# Substitutions in a minibinder against dihydrofolate reductase, variant by variant

The target is dihydrofolate reductase: MISLVVARARNGVIGKDNTIPWHAPEDLAFFQRETIGGAIIMGRNTWDSLPFKPLKGRMNIVVSSRDIKGVLTVRSIGAAIQAAQDAGYMRIYGIGGSGIYSEMLGYADRLLITEVDLEIADADAFFPELGPEWSDVQEIELRAADPKCVAHEWVRVSAG

The starting binder, a 71-residue minibinder: MTFEEQAMELLKELVEAGYPRDEIEDLLSIYMARQADAFYKGIESPEEKERLAERMPEAILEYLEEAEKNQ

Predicted complex (target, then binder):
């Protein structure tokens, strides 16, 4: 099962200006609980951002044109998925950034999207608009306010 | 508030809530991973990226060590 895990503010915003005006420990715990024991696929910027490398208890895979010391590096999403499957991982997660989300969307069976009830002015990174092949099948309230966070599970329906 | 300052505020919150150190490290790394595009926006220099990446872990570890000594 190939999933994307993303948090976004209103209007699909996933980032702004080196400043992130919110955090929600409940969303971080959700991400941890979901991804532990799986394989995670990320871009170089996401890997470089980790203060503590690798994310423990998960097979860490970086998609990059150049090898990166200390982590499995592959050249494509297809190669990343194959490496995870060859290692015996049944749960495979795209964890960002925006380039990984865009490239993996066509491979994904499932999206886990945390909706953060916050408006961010002058936003400059966005999660792709979802087509009608995606169905929102479940929601889980993670945080009731300040900001409100609700995780949504989306599944691909157009394959059937 | 800067991205680094926000990460340090989250760190403080997790320490005060009594999370064990390995949980704090993982949750902070998750926080940074979900924000990476915003953190590195407009930074194309490998040298500048390295400088930012080195500073964050050092600050976090220093805070964790101080918190353990003072509690």

All structures and binding effects below were computed, not measured, and any of them could be wrong.

## R34M

With R34M, the binder was predicted to bind the target about as tightly as the starting design, so the incumbent stayed. R34, on helix 2, had formed a salt bridge with target D27, hydrogen-bonded to the backbone of V6, and lain against V6, A7 and F31. M34 kept only A7. Methionine is greasy enough for that surface, which may have offset the lost charge.

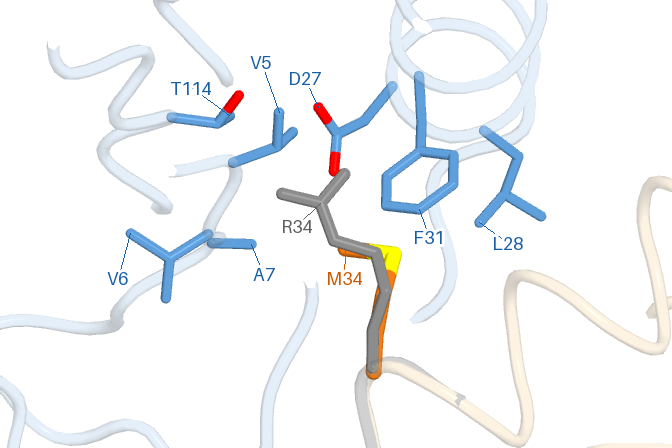
Close-up of R34M with target residues V5, V6, A7, D27, L28, F31 and T114; the old side chain is gray, the new one orange and the target blue. Each close-up shows one of several predicted models, with close polar atoms joined by dashes; the description keeps to bonds found in a majority of the models.

## E23H and E25F

Binder with E23H and E25F: a comparable hit to the incumbent by prediction, and not carried forward. Both positions are on helix 2. Residue 23 only grazed target Q32 before and after. E25 had touched F52 and paired with K56; F25 kept F52 but lost the salt bridge. An aromatic ring suits F52, which perhaps balanced the lost charge pair.

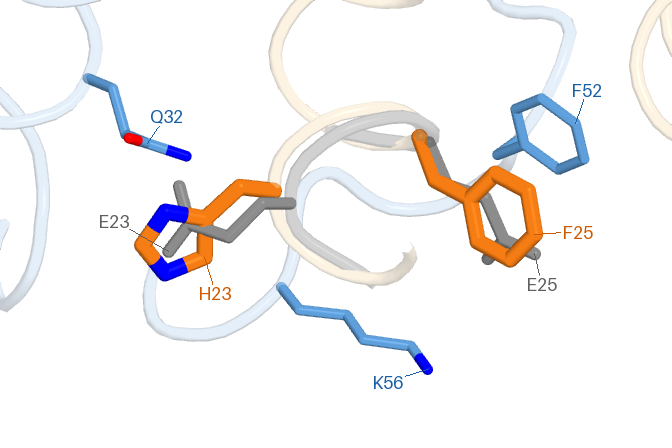
Close-up of E23H and E25F with target residues Q32, F52 and K56.

## S29A and K41A

The complex between the target and the S29A, K41A variant was modelled as binding about as tightly as the incumbent, which stayed in place. On helix 2, S29 had touched L50 and hydrogen-bonded to the backbone of F52; A29 rested on P51 instead. In the loop after that helix, K41 lost its salt bridge with D124 and its backbone hydrogen bond to N18, leaving A41 against D17. The contacts lost don't explain the level result.

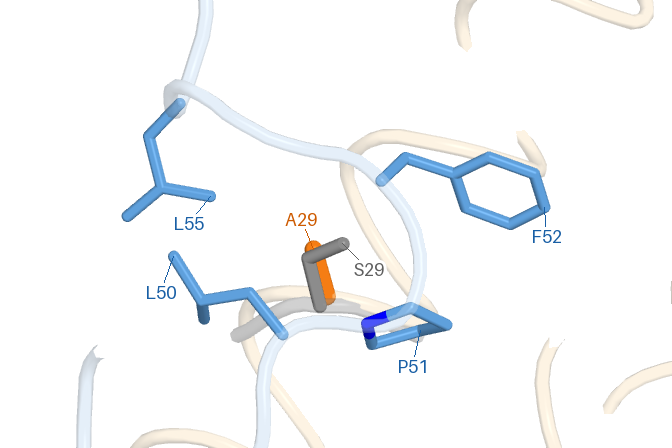
Close-up of S29A with target residues L50, P51, F52 and L55.

## K41Q

With K41Q, the binder again appeared, in the predictions, to bind just as tightly, and the incumbent was unchanged. Glutamine is polar but uncharged, so the salt bridge with target D124 went, as did the backbone hydrogen bond to N18. Q41 had only marginal contact with D17, D124 and A125. The K41 charge pair may be worth little at this exposed edge.

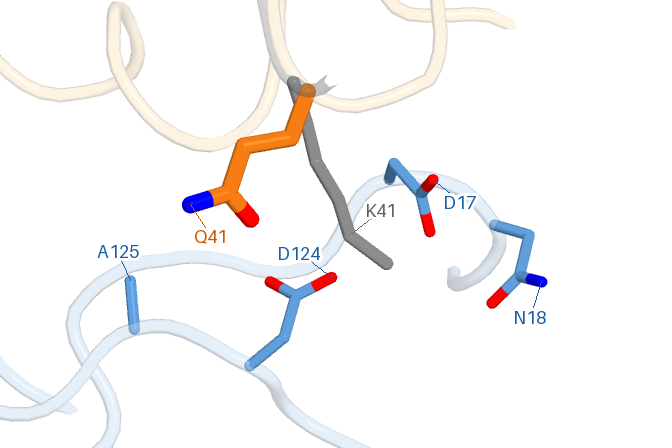
Close-up of K41Q with target residues D17, N18, D124 and A125.

## D37Q and F39Y

Binder with D37Q and F39Y: predicted to be a comparable hit, with no change of incumbent. D37, late in helix 2, had touched G97 and hydrogen-bonded to S98, both side chain and backbone. Q37 spread into slight contacts with V6, A7, I14, G97, S98 and Y101. F39 had brushed N18; Y39 had no lasting contact. Nearby, Y40 lost its contacts with D48. The contacts alone would have suggested a poorer result.

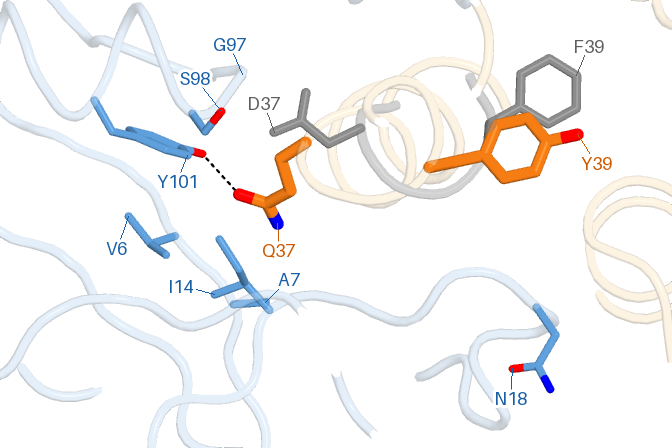
Close-up of D37Q and F39Y with target residues V6, A7, I14, N18, G97, S98 and Y101.

## R34Y and L61I

The complex between the target and the R34Y, L61I variant was expected to bind about as tightly as the incumbent, so neither substitution was kept. Y34 lay against V6, A7, L28 and F31 and replaced the D27 salt bridge with a hydrogen bond. Tyrosine can offer both an aromatic face and a polar group, which may be why it was tolerated. On helix 3, I61 kept L61's contact with F52.

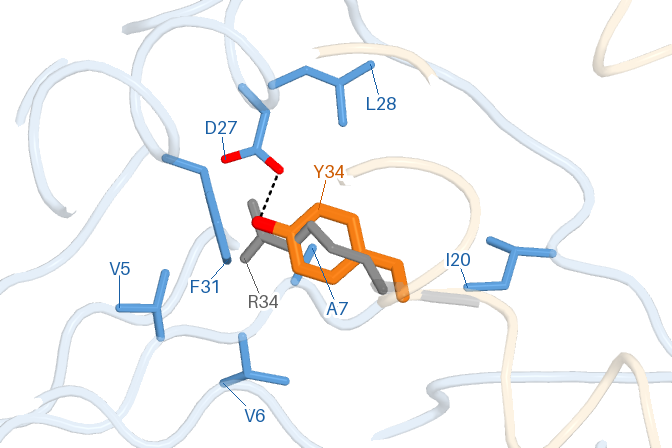
Close-up of R34Y with target residues V5, V6, A7, I20, D27, L28 and F31.

## R34I and A38M

With R34I and A38M, the binder was predicted to bind no more and no less tightly, and the incumbent stayed. I34 lost the D27 salt bridge and made only light contact with I20, L28 and F31. Further along helix 2, A38 had touched G15 alone, while the longer M38 also reached N18, T19 and A125. That added surface may have compensated for what position 34 gave up.

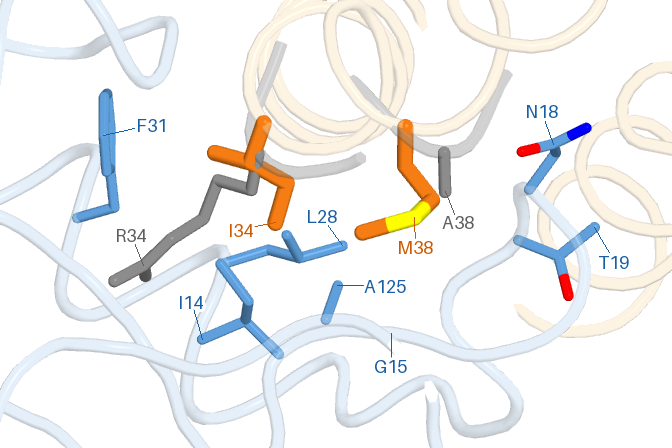
Close-up of R34I and A38M with target residues I14, G15, N18, T19, L28, F31 and A125.

## I30L and D37N

Binder with I30L and D37N: another comparable hit by prediction, not carried forward. I30, midway along helix 2, had sat among L28, F31, Q32 and L55; L30 kept all but L28. N37 lost D37's hydrogen bonds to S98 and only skimmed N45 and S98. Leucine and isoleucine are similar in size and greasiness, which fits the small change at position 30.

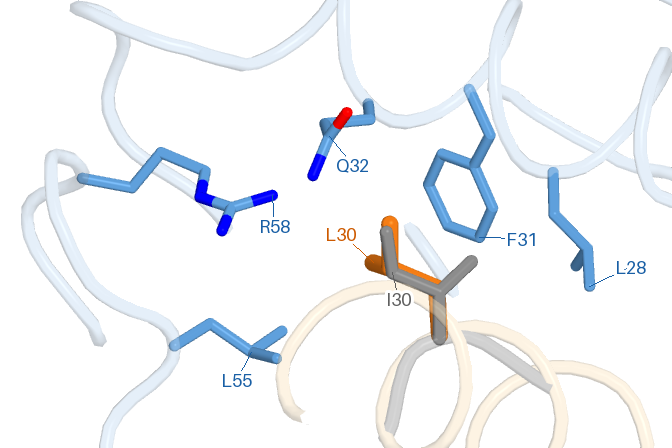
Close-up of I30L with target residues L28, F31, Q32, L55 and R58.

## Q6R and E25M

The complex between the target and the Q6R, E25M variant was predicted to bind more tightly than the starting design, and it became the incumbent. On helix 1, Q6 had hydrogen-bonded to the backbone of I20; R6 did so with P21 and also lay against it. M25 kept the F52 contact but gave up E25's salt bridge with K56. Longer R6 and greasy M25 both plausibly suit their surroundings, but the pair can't be separated.

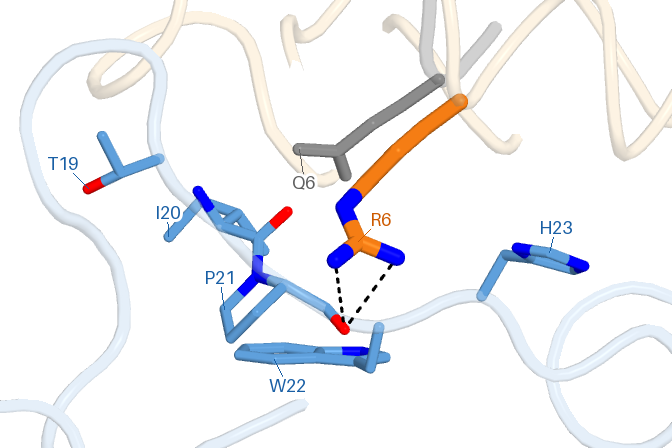
Close-up of Q6R with target residues T19, I20, P21, W22 and H23.

## F39S and Y40H

With F39S and Y40H, the binder appeared, by prediction, to bind as tightly as the new incumbent, which stayed. S39 lightly touched D17 and D124, where F39 had touched N18. Y40 had covered N45, D48 and S49 and hydrogen-bonded to the backbone of D48; H40 merely brushed D124. The contacts don't show why so large a loss at position 40 cost nothing.

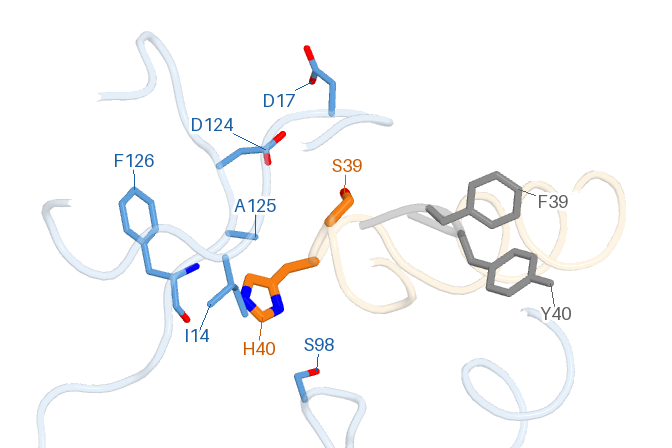
Close-up of F39S and Y40H, with the old binder laid onto the new pose and target residues I14, D17, S98, D124, A125 and F126.

## L28M and P46H

Binder with L28M and P46H: a stronger hit than the incumbent by prediction, and both substitutions were carried forward. Residue 28, on helix 2, just reached P51 before and after. At position 46 on helix 3, proline had made no steady contact, while H46 lay against R44. Q35 also gained a hydrogen bond to T19. The new polar contact at position 46 may have helped, but L28M came with it.

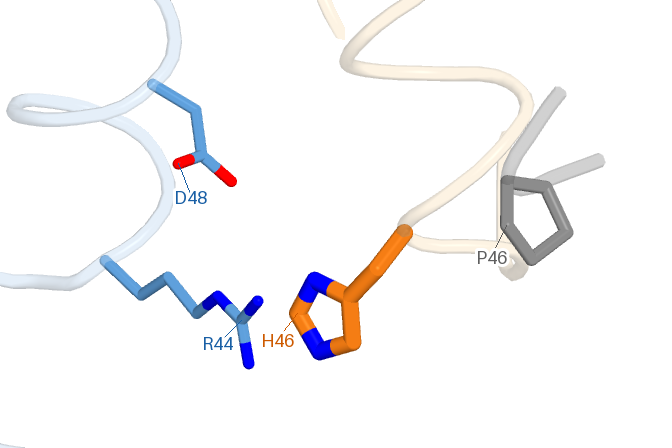
Close-up of P46H with target residues R44 and D48.

## P57A

The complex between the target and the P57A variant was modelled as binding more tightly than the incumbent, so A57 was kept. On helix 3, A57 still touched P51 and F52, as P57 had. Elsewhere, D37 gained a hydrogen bond to N45 and A53 met S49, while K49 lost its packing against N45. Proline fits poorly inside a helix, so alanine may simply let helix 3 sit better. As a lone substitution, P57A can take the credit.

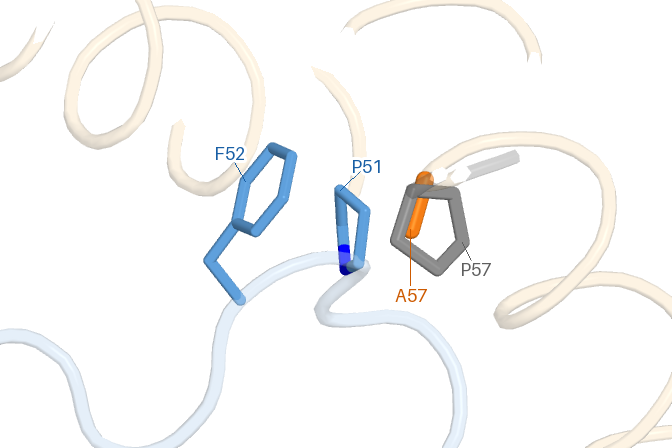
Close-up of P57A with target residues P51 and F52.

## R34L and A36L

With R34L and A36L, the binder was predicted to bind far less tightly, and the incumbent stayed. L34 lost the D27 salt bridge and kept only F31. A36 had nestled against N45 and T46; L36 just grazed S49. Contacts also vanished at F3, L14 and M32. Since R34M had been tolerated in the starting design, the bulk of L36 is a reasonable suspect, though not an isolated one.

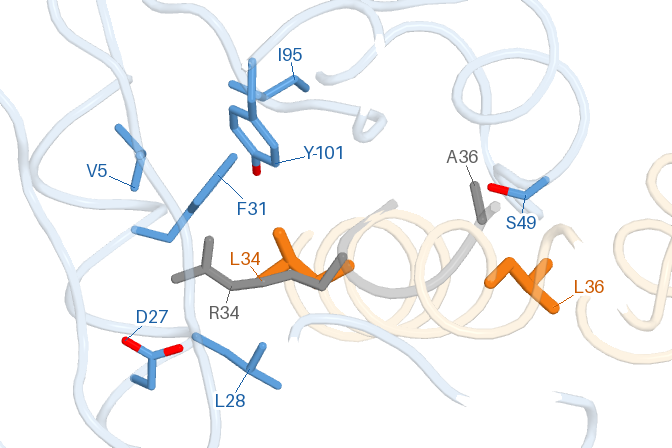
Close-up of R34L and A36L with target residues V5, D27, L28, F31, S49, I95 and Y101.

## Y40L

Binder with Y40L: predicted to be a comparable hit, with Y40 left in the incumbent. L40 still covered N45, D48 and S49 but could not make Y40's hydrogen bonds to the backbone of D48 and S49. D37 also lost its hydrogen bond to N45, while K41 gained a salt bridge with D17. Retained side-chain packing may account for the level result.

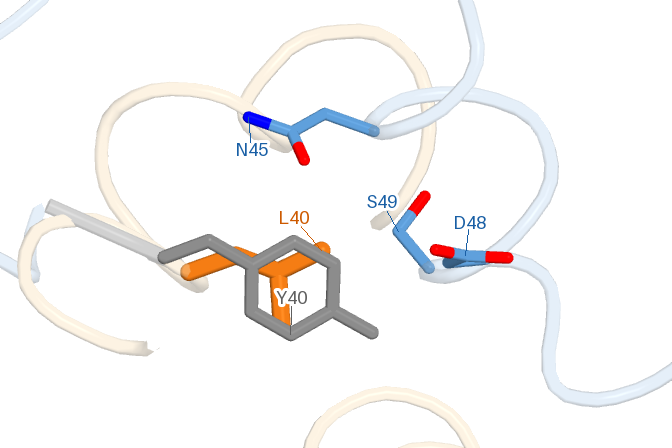
Close-up of Y40L with target residues N45, D48 and S49.

## I30V and K49M

The complex between the target and the I30V, K49M variant was predicted to bind less tightly than the incumbent, which stayed. V30 kept L28 and F31 but lost Q32. On helix 3, M49 touched D48 and S49 in place of K49's hydrogen bond to N45. Valine is smaller than isoleucine, and methionine lacks lysine's charge; either change could be at fault.

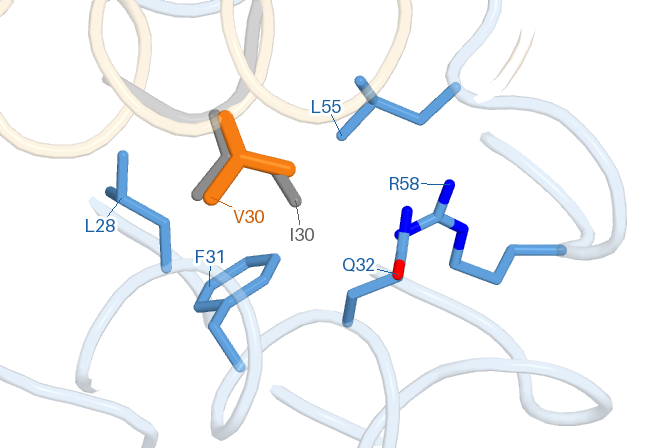
Close-up of I30V with target residues L28, F31, Q32, L55 and R58.

## F39L and A57K

With F39L and A57K, the binder appeared, by prediction, to bind just as tightly, and the incumbent was unchanged. Residue 39's hydrogen bond to N18 comes from its own backbone, so it survived the new side chain. K57 still lay against P51 and F52. F3 lost T19 and R6 lost its hydrogen bond to P21, without apparent cost.

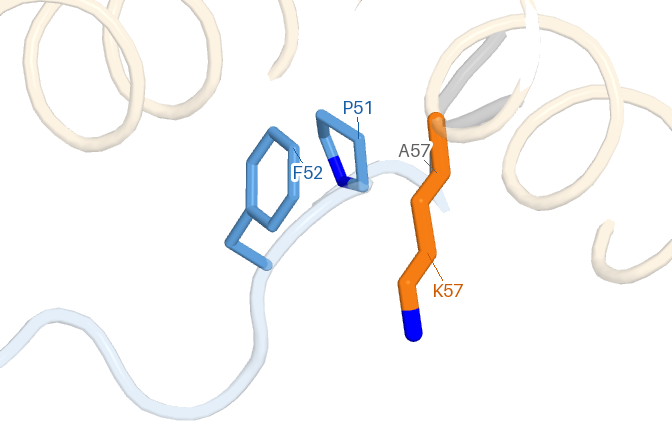
Close-up of A57K with target residues P51 and F52.

## A33I and R34K

Binder with A33I and R34K: a weaker hit than the incumbent by prediction, and not kept. A33 had only skimmed T46, S49 and L50; I33 pressed against F31, T46, L50 and I95. K34 held the D27 salt bridge but swapped V6, A7 and F31 for L28. D37 and A38 lost hydrogen bonds to N45 and N18. With the charge at 34 preserved, added bulk at 33 may be the problem, but the pair was never split.

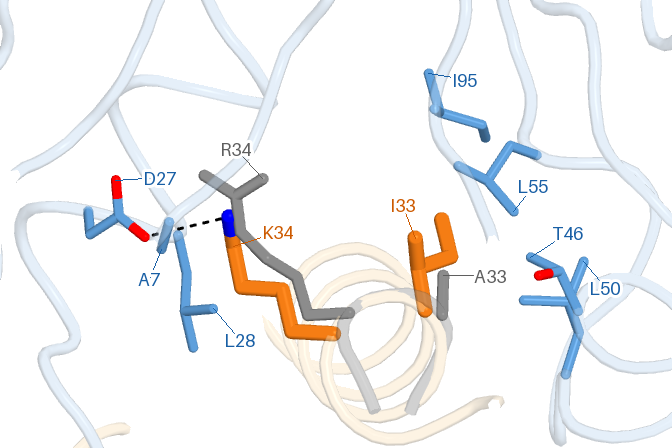
Close-up of A33I and R34K with target residues A7, D27, L28, T46, L50, L55 and I95.

## The overall best

The best design was the P57A variant, which carries Q6R, E25M, L28M, P46H and P57A. It was predicted to bind far more tightly than the starting design, with a confidently modelled interface: MTFEERAMELLKELVEAGYPRDEIMDLMSIYMARQADAFYKGIESHEEKERLAERMAEAILEYLEEAEKNQ

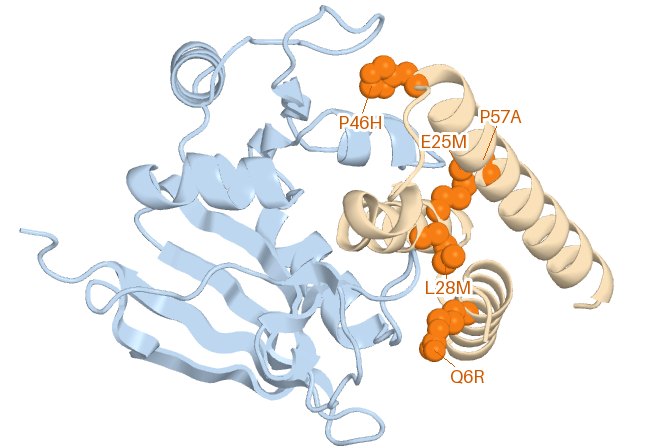
The whole final complex, with the target pale blue, the binder pale orange and the side chains that differ from the start shown as orange spheres.

## What dihydrofolate reductase wants from a binder

The predictions favor a helix 2 that carries most of the interface. Its greasy and aromatic side chains, L27, I30 and Y31, cover target H23, L28, F31 and Q32, with L10 of helix 1 alongside. Position 30 accepted leucine in one pair; valine appeared in a weaker one, so a full-sized aliphatic residue looks safer.

Around target P51 and F52, the predictions favor modest, mostly nonpolar contacts from M25, A57, I60 and L61. Alanine beat proline at 57, and lysine was tolerated there. Charged partners also have a place: binder D26 pairs with target R58, and R34 with D27. The R34 pair looks helpful rather than essential, since methionine, tyrosine and isoleucine all held level in the starting design.

R6 and H46 came in with improved pairs, so long or polar side chains near target P21 and R44 are promising, not proven. Positions 39, 40 and 41 tolerated every change tried, and look like poor places to seek large gains.

The main caution is bulk where helix 2 runs close to the target. Alanines 33 and 36 were each enlarged only in weaker pairs, so the predictions favor keeping them small, though neither was tested alone. Counting contacts isn't enough either: I33 gained several and its variant still fared worse.